# Reading a minibinder interface on a DUF192 protein

The surface in question is a stretch of loops on a DUF192 domain-containing protein from Sphingomonadales. It includes a tryptophan, a leucine and a proline, with charged side chains and exposed backbone nearby. An 88-residue minibinder covers it with two helices and the loop between them.

Target sequence: MLACSPPAPAQNASTDNATAAESGAQTGLREVPLTIRSSNGTHRFTVEVAATPEQQERGLMFRKSIAGDRGMIFPYDPPADVSFWMKNTWIPLDIIFIRSDGTIVRITHAEAMDLTPLPAGEPVAAVLEIRAGRAAELGIKEGDVASWTH

Starting binder: MEEYNIEVEQDENGKLSVKATDKETGELLVEFVMEAEGVYDAEENKEIAKKAVLKTLQDLKEAGFQIPYTPEDLKEVMRQQVDKLLKQ

Here is the predicted structure of the unmutated complex.
């Protein structure tokens, strides 16, 4: 009798996933492409989707690093005026607030471990977190348009 | 109108003790101790700490329903804000 072992889970143990599991960061979230259309071109990311309240509360906590083409998207349906914090978040982030039409309304630099609330300031349909400074590196600005698979 | 009673003391070793209560309900909102690092004298340290705590309480009130602060989280965010202003 031959027992076929299934291959490793669909997320082959990528460096990011293996590192996340060792530090206690969440894993196994759905990943989707996200694009940002800017005046200087289109910028592409692969983002993890924090869909449930538990996934949103955990966010990027305990991540040791995040690649420059990666991030996490936090959707809100209906749109909500939310606030974010950097509890247990070891890496600094750009926090990008997005309206229902995809318009970026605010980009906030967030320092690691800073518990100060970082508000959207208006109802938003999603929040995108990416590596700190990455928005500036790519020329991503307020008014640019984000789109992603819902 | 002042919504909070914020008491700050500094002992002979430079340790700040901070206590904030809601004036209307009497509820203890946060109580913590921290070291005062910087070049300011004790009266300046106390005024700076009061200002930082007040601003942070106002910020938390505006965001409070969306962020599930524990008592320990409240202490840490207050300490962070006081420390920031003491080091300006």
């Amino acid at each position: 009798m031959l027992a076929c072992s299934p291959p490793a889970p669909a997320q082959n143990a990528s460096t990011d996933n293996a590192t996340a599991a060792e530090s206690g960061a969440q894993t196994g979230l759905r990943e989707v492409p996200l694009t940002i259309r800017s005046s200087n071109g289109t910028h592409r990311f692969t983002v993890e989707v924090a869909a449930t309240p538990e996934q949103q509360e955990r966010g990027l906590m305990f991540r040791k690093s995040i690649a420059g083409d990666r991030g996490m998207i936090f959707p809100y349906d209906p749109p909500a005026d939310v606030s974010f914090w950097m509890k247990n978040t070891w890496i600094p982030l750009d926090i990008i607030f997005i309206r229902s039409d995809g318009t970026i309304v605010r980009i906030t630099h967030a320092e690691a471990m800073d518990l100060t609330p970082l508000p959207a300031g208006e109802p938003v349909a999603a929040v995108l977190e990416i590596r700190a400074g990455r928005a500036a590196e790519l020329g991503i600005k307020e008014g640019d348009v984000a789109s992603w698979t819902h | 109108m002042e919504e909070y009673n914020i008491e700050v003391e500094q002992d002979e070793n430079g340790k700040l003790s901070v206590k904030a209560t809601d004036k209307e309900t009497g509820e203890l909102l946060v109580e913590f101790v921290m070291e005062a690092e910087g070049v300011y004298d004790a009266e300046e340290n106390k005024e700076i700490a009061k200002k930082a705590v007040l601003k942070t309480l106002q910020d938390l009130k505006e965001a409070g329903f969306q962020i599930p602060y524990t008592p320990e989280d409240l202490k840490e965010v207050m300490r962070q804000q006081v420390d920031k202003l003491l080091k300006q």

The structures and changes in binding here are all computed, and none has been measured. In each trial, a script makes one or two swaps in the working design, the best binder so far, and the variant is compared with that design.

## The connecting loop and its neighbors

The P68I variant's predicted engagement with the target fades. The binder's loop proline only grazes target W85, yet with isoleucine there the model cannot place the binder confidently. So faint a contact explains little, and proline's stiffening of the loop may matter more.

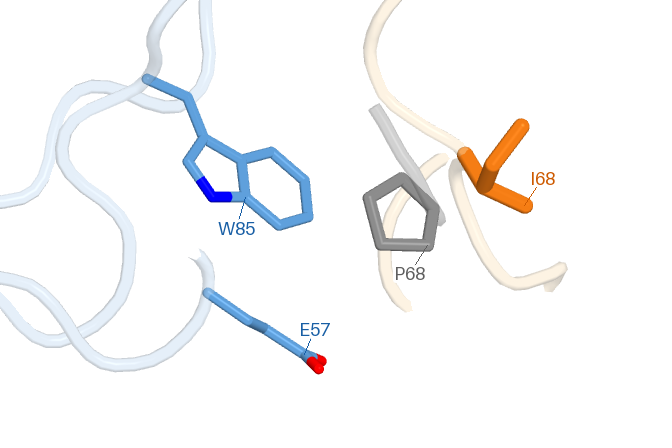
P68I beside target E57 and W85, with the old side chain in gray, the new one in orange and target residues in blue. Throughout, dashed lines are the polar contacts of just the one model drawn; the text follows the consensus of the predictions, so the two can differ.

Let's talk about Q66K+D73Y. It hurts predicted binding badly. Binder Q66, in the loop, only brushes target D81, V82 and S83, while D73, on the second helix, rests against target W85, K87 and L115 and forms a salt bridge with K87. Tyrosine cannot supply that negative charge, but the variant has no reliable pose and either swap could be responsible.

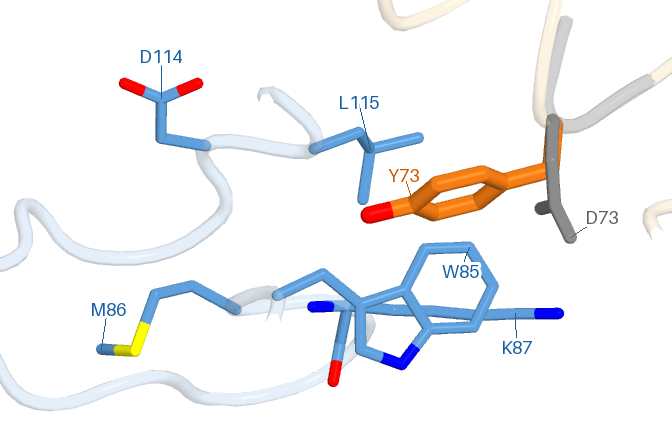
D73Y overlaid on the earlier pose, with target W85, M86, K87, D114 and L115.

It seems from the prediction that A63G binds far less strongly than the working design. The loop alanine's methyl group sits against target P117, and with glycine no convincing pose emerges. Losing that nonpolar touch, loosening the backbone, or both could account for it.

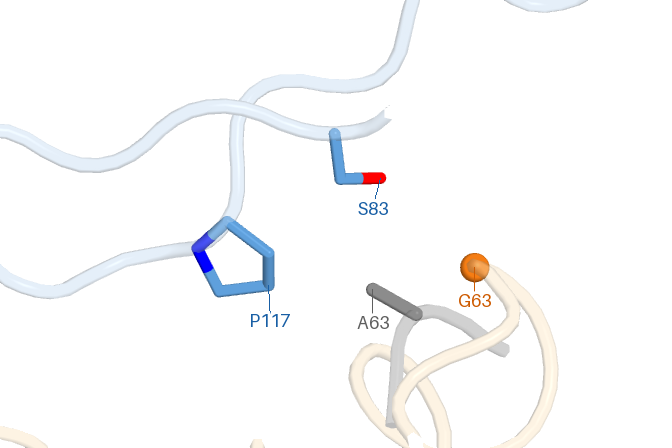
A63G overlaid on the earlier pose, with target S83 and P117.

With G64A, predicted engagement intensifies, and this variant becomes the working design. Neither residue makes a steady contact with the target from this loop position, so contacts do not explain the gain. Alanine allows fewer backbone shapes than glycine and may steady the loop.

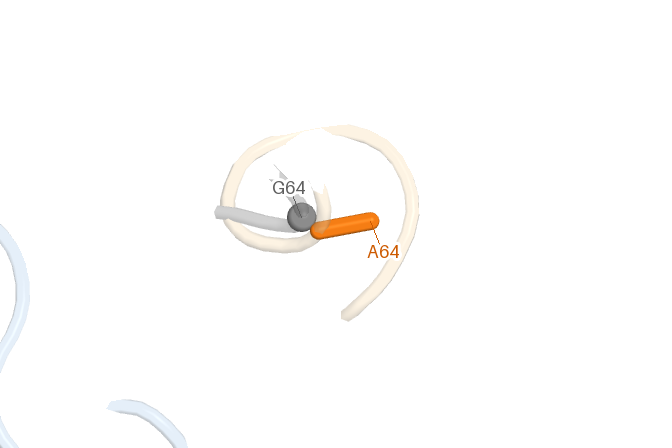
G64A, with no target residue close enough to draw.

Now for I67H, which sharply hurts predicted binding. The loop isoleucine nestles against target S83, F84, W85 and P117, and the histidine variant finds no dependable placement. A flat, polar ring probably suits this largely nonpolar spot less well than a branched hydrocarbon.

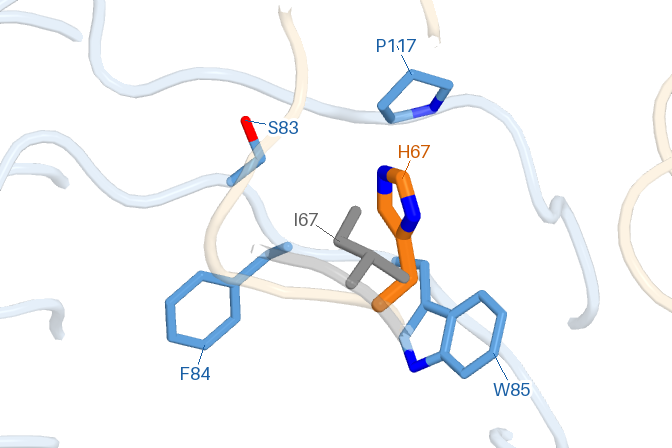
I67H overlaid on the earlier pose, with target S83, F84, W85 and P117.

## The second helix and the adjoining loop

V77G+K84F appears in the model to bind much less strongly than the working design. Before the swaps, binder V77 leans on target L115 and binder K84 forms a salt bridge with target D114. Afterward the binder sits differently: its glycine only skims target K87 and L115, and its phenylalanine lies against target W90 and M113. The new aromatic contacts apparently fail to make up for what is lost, though the swaps cannot be judged separately.

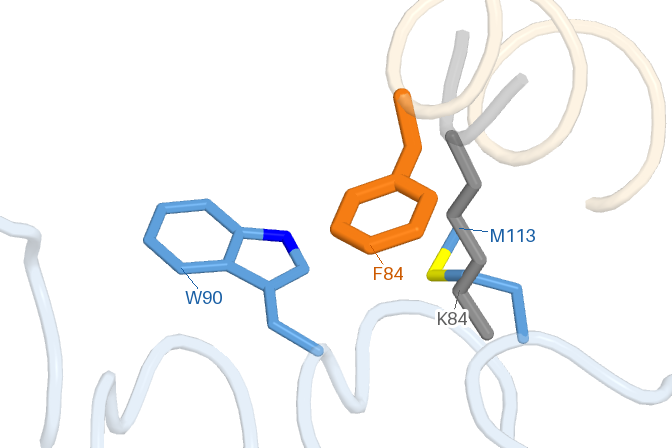
K84F with the old binder overlaid on the new pose, beside target W90 and M113.

The I67Y+K84H variant's computed engagement drops steeply, and its pose is uncertain. Tyrosine puts a bulky ring where isoleucine fitted against target S83, F84, W85 and P117. Histidine, shorter than lysine and mostly uncharged, is a poor partner for target D114. Either change could do the damage.

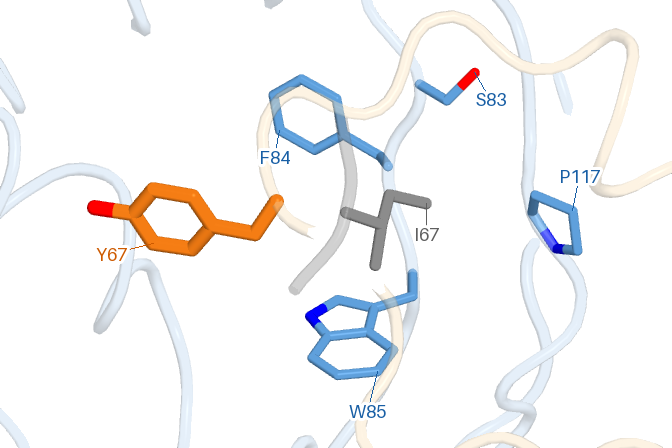
I67Y overlaid on the earlier pose, with target S83, F84, W85 and P117.

Take K84D next. It greatly weakens predicted binding, leaving no trustworthy pose. The swap replaces the positive partner of target D114 with another negative charge. Because it comes alone, it is the clearest sign that this helix position matters, probably through its salt bridge.

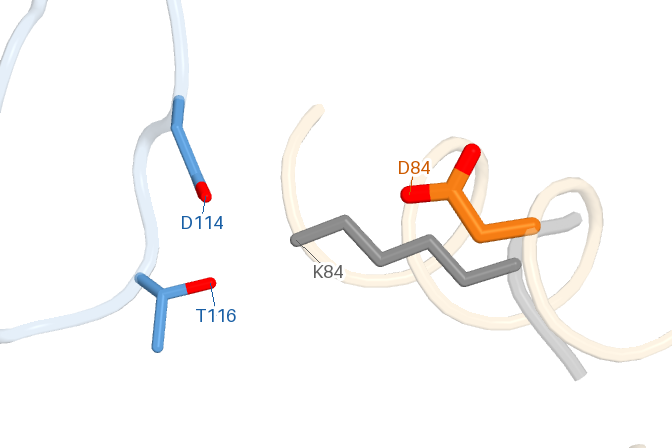
K84D overlaid on the earlier pose, with target D114 and T116.

D73V is predicted to bind far less strongly than the working design. The aspartate lies against target W85 and K87, pairing with the lysine's charge, whereas the valine variant has no settled position. Valine is similar in size but neutral, which suggests that filling the space is not enough.

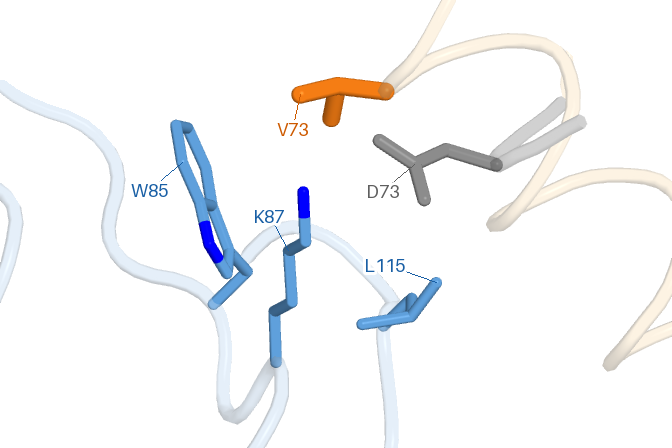
D73V with target W85, K87 and L115.

For Y69L+Q80V, modelled engagement falls a long way. Binder Y69, in the loop, rests on target W85 and hydrogen-bonds to the backbone of target L115. Binder Q80, on the second helix, hydrogen-bonds to the backbone of target M113 and L115. Neither replacement side chain can form such bonds, which may be why no firm pose appears, but their shares of the loss are unknown.

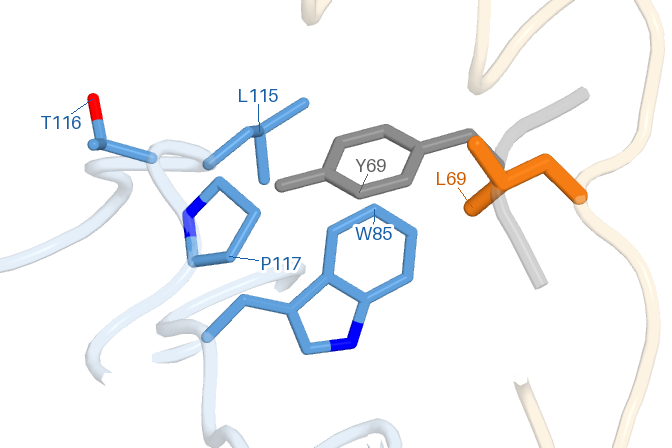
Y69L with target W85, L115, T116 and P117.

Consider Q80M on its own. It severely hurts predicted binding, and the model cannot settle on a placement. Methionine has roughly glutamine's reach but lacks the amide that bonds to the backbone of target M113 and L115. Length alone seems insufficient.

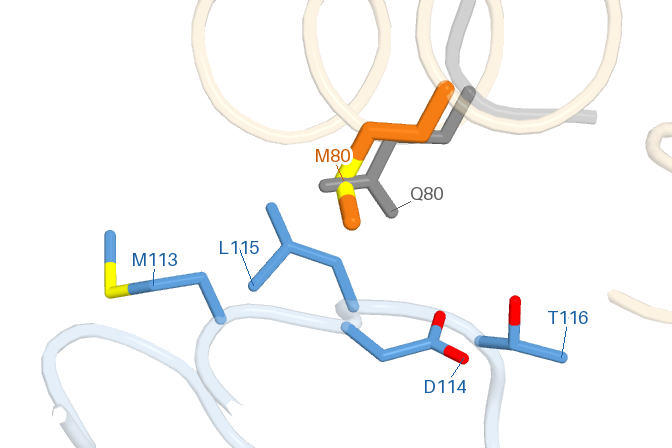
Q80M with target M113, D114, L115 and T116.

The model suggests that D73Q+E76K binds much more weakly than the working design, with no clear pose. Glutamine removes the charge paired with target K87, and lysine reverses the charge of a helix residue that lies against target L115. Together they make this face more positive, which could repel K87, though neither swap is tested alone.

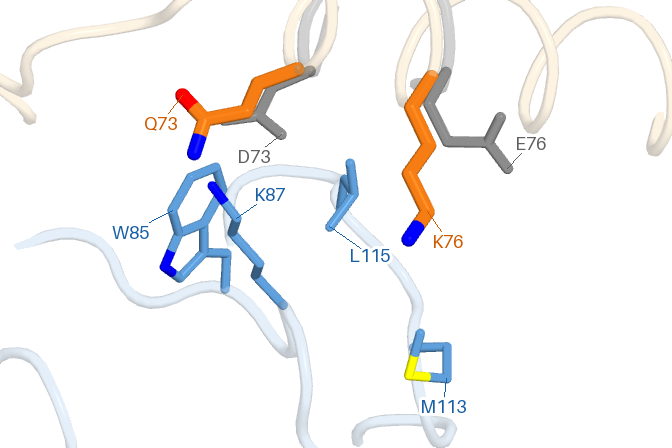
D73Q+E76K overlaid on the earlier pose, with target W85, K87, M113 and L115.

The Q80N variant's predicted engagement fades dramatically, and its placement is unresolved. Asparagine keeps the amide but is one carbon shorter, so it may fall short of the backbone of target M113 and L115. Read alongside methionine, it suggests that this position needs both the polar group and the reach.

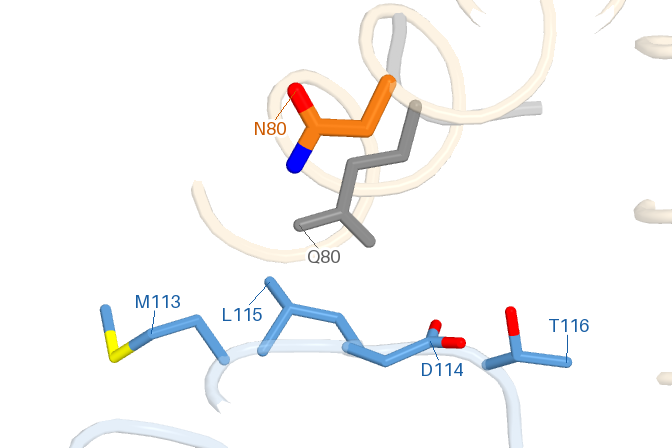
Q80N overlaid on the earlier pose, with target M113, D114, L115 and T116.

## Around the target's tryptophan, leucine and proline

Let's turn to Y69R. It does heavy damage to predicted binding and yields no reliable pose. Arginine can donate hydrogen bonds, but it is flexible and charged. It probably cannot copy the way tyrosine lays a ring against target W85 while holding a hydroxyl toward the backbone of L115.

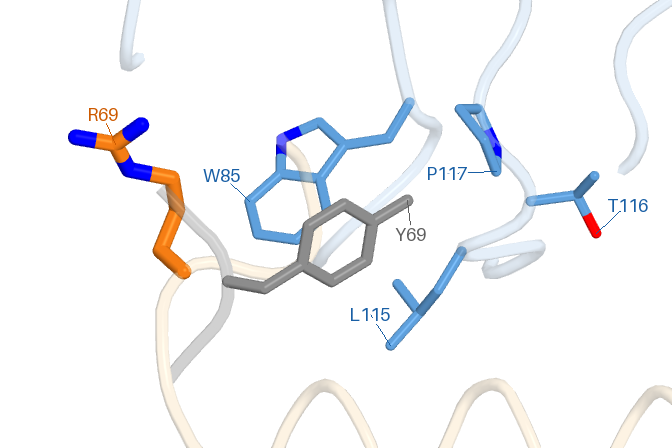
Y69R overlaid on the earlier pose, with target W85, L115, T116 and P117.

It seems that Y69E+D73E, as modelled, binds far less strongly than the working design. Glutamate at binder position 69 gives up the ring on target W85, while at 73 it keeps the charge that paired with target K87 but lengthens the side chain. With no convincing pose and a second swap present, this trial cannot tell us whether glutamate alone would serve at 73.

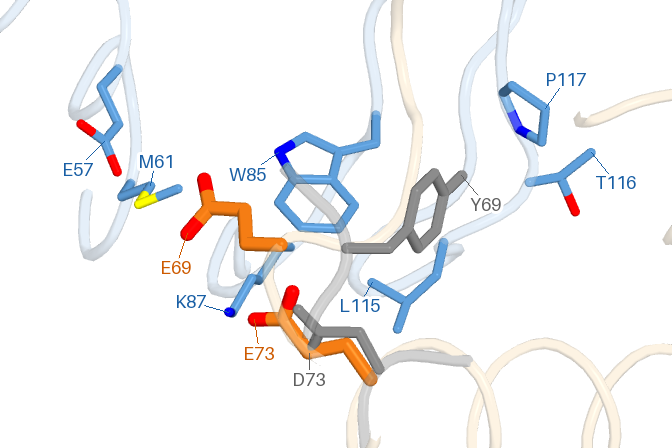
Y69E+D73E overlaid on the earlier pose, with target E57, M61, W85, K87, L115, T116 and P117.

The D59I+V77A variant's predicted engagement intensifies greatly, and it becomes the working design. On the first helix, aspartate hardly reached target P117, whereas isoleucine packs against both P117 and P119. Proline rings offer nonpolar surface, which plausibly suits a hydrocarbon better than a charge. On the second helix, the smaller alanine keeps valine's contact with target L115.

Neighboring contacts shift too. Binder T56 now meets target P117, while binder A64 touches target A80 and makes a backbone-to-backbone hydrogen bond with target D81. Binder A63 leaves P117, and binder Q66 loses its contact with target V82 and its hydrogen bond to the D81 backbone. The gain belongs to the pair, since neither swap is tried alone.

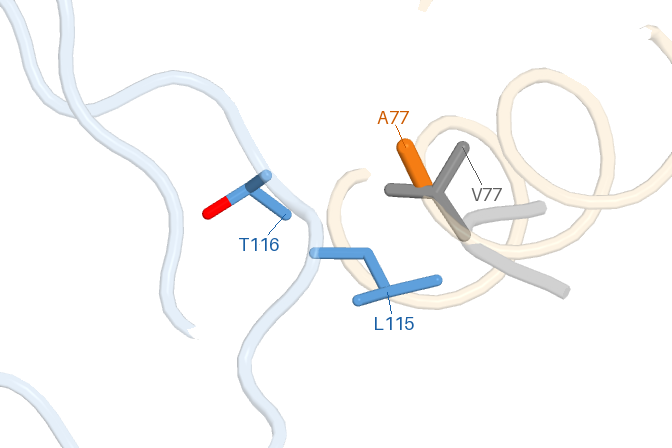
V77A with target L115 and T116.

## The whole interface

The best design overall carries D59I+G64A+V77A. Its modelled interface is confident, and it is predicted to bind far better than the starting binder.

Final binder: MEEYNIEVEQDENGKLSVKATDKETGELLVEFVMEAEGVYDAEENKEIAKKAVLKTLQILKEAAFQIPYTPEDLKEAMRQQVDKLLKQ

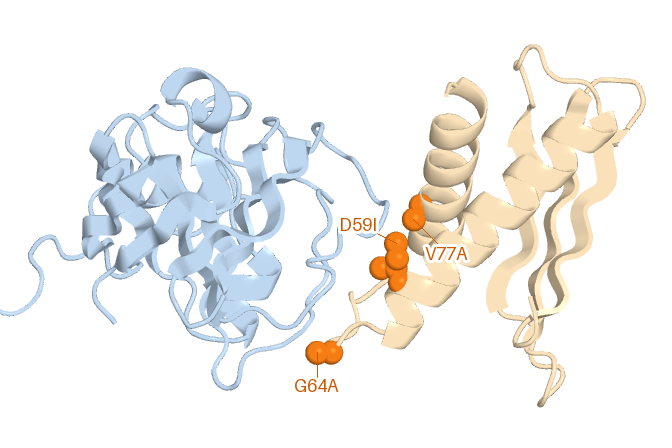
The final complex, with the target in pale blue, the binder in pale orange and side chains that differ from the start as orange spheres.

The predictions favor nonpolar cover for the target's prolines. Binder T56, I59 and L60 gather on P117, with I59 extending to P119. In the loop, they favor alanine over glycine at 63 and 64, a branched hydrocarbon at 67, proline at 68 and tyrosine at 69, with the last three resting on target W85. Binder F65, never varied, lies against target Y76, A80 and V82.

Along the second helix, the predictions favor closely matched polar partners: aspartate at 73 for target K87, glutamine at 80 for the backbone of target M113 and L115, and lysine at 84 for target D114 and T116. A small alanine at 77 is enough to touch target L115 in the final combination.

The swaps to avoid, by these predictions, are those that remove or reverse either salt-bridge charge, shorten binder Q80 or strip its amide, put a ring at 67, or take the ring away from 69.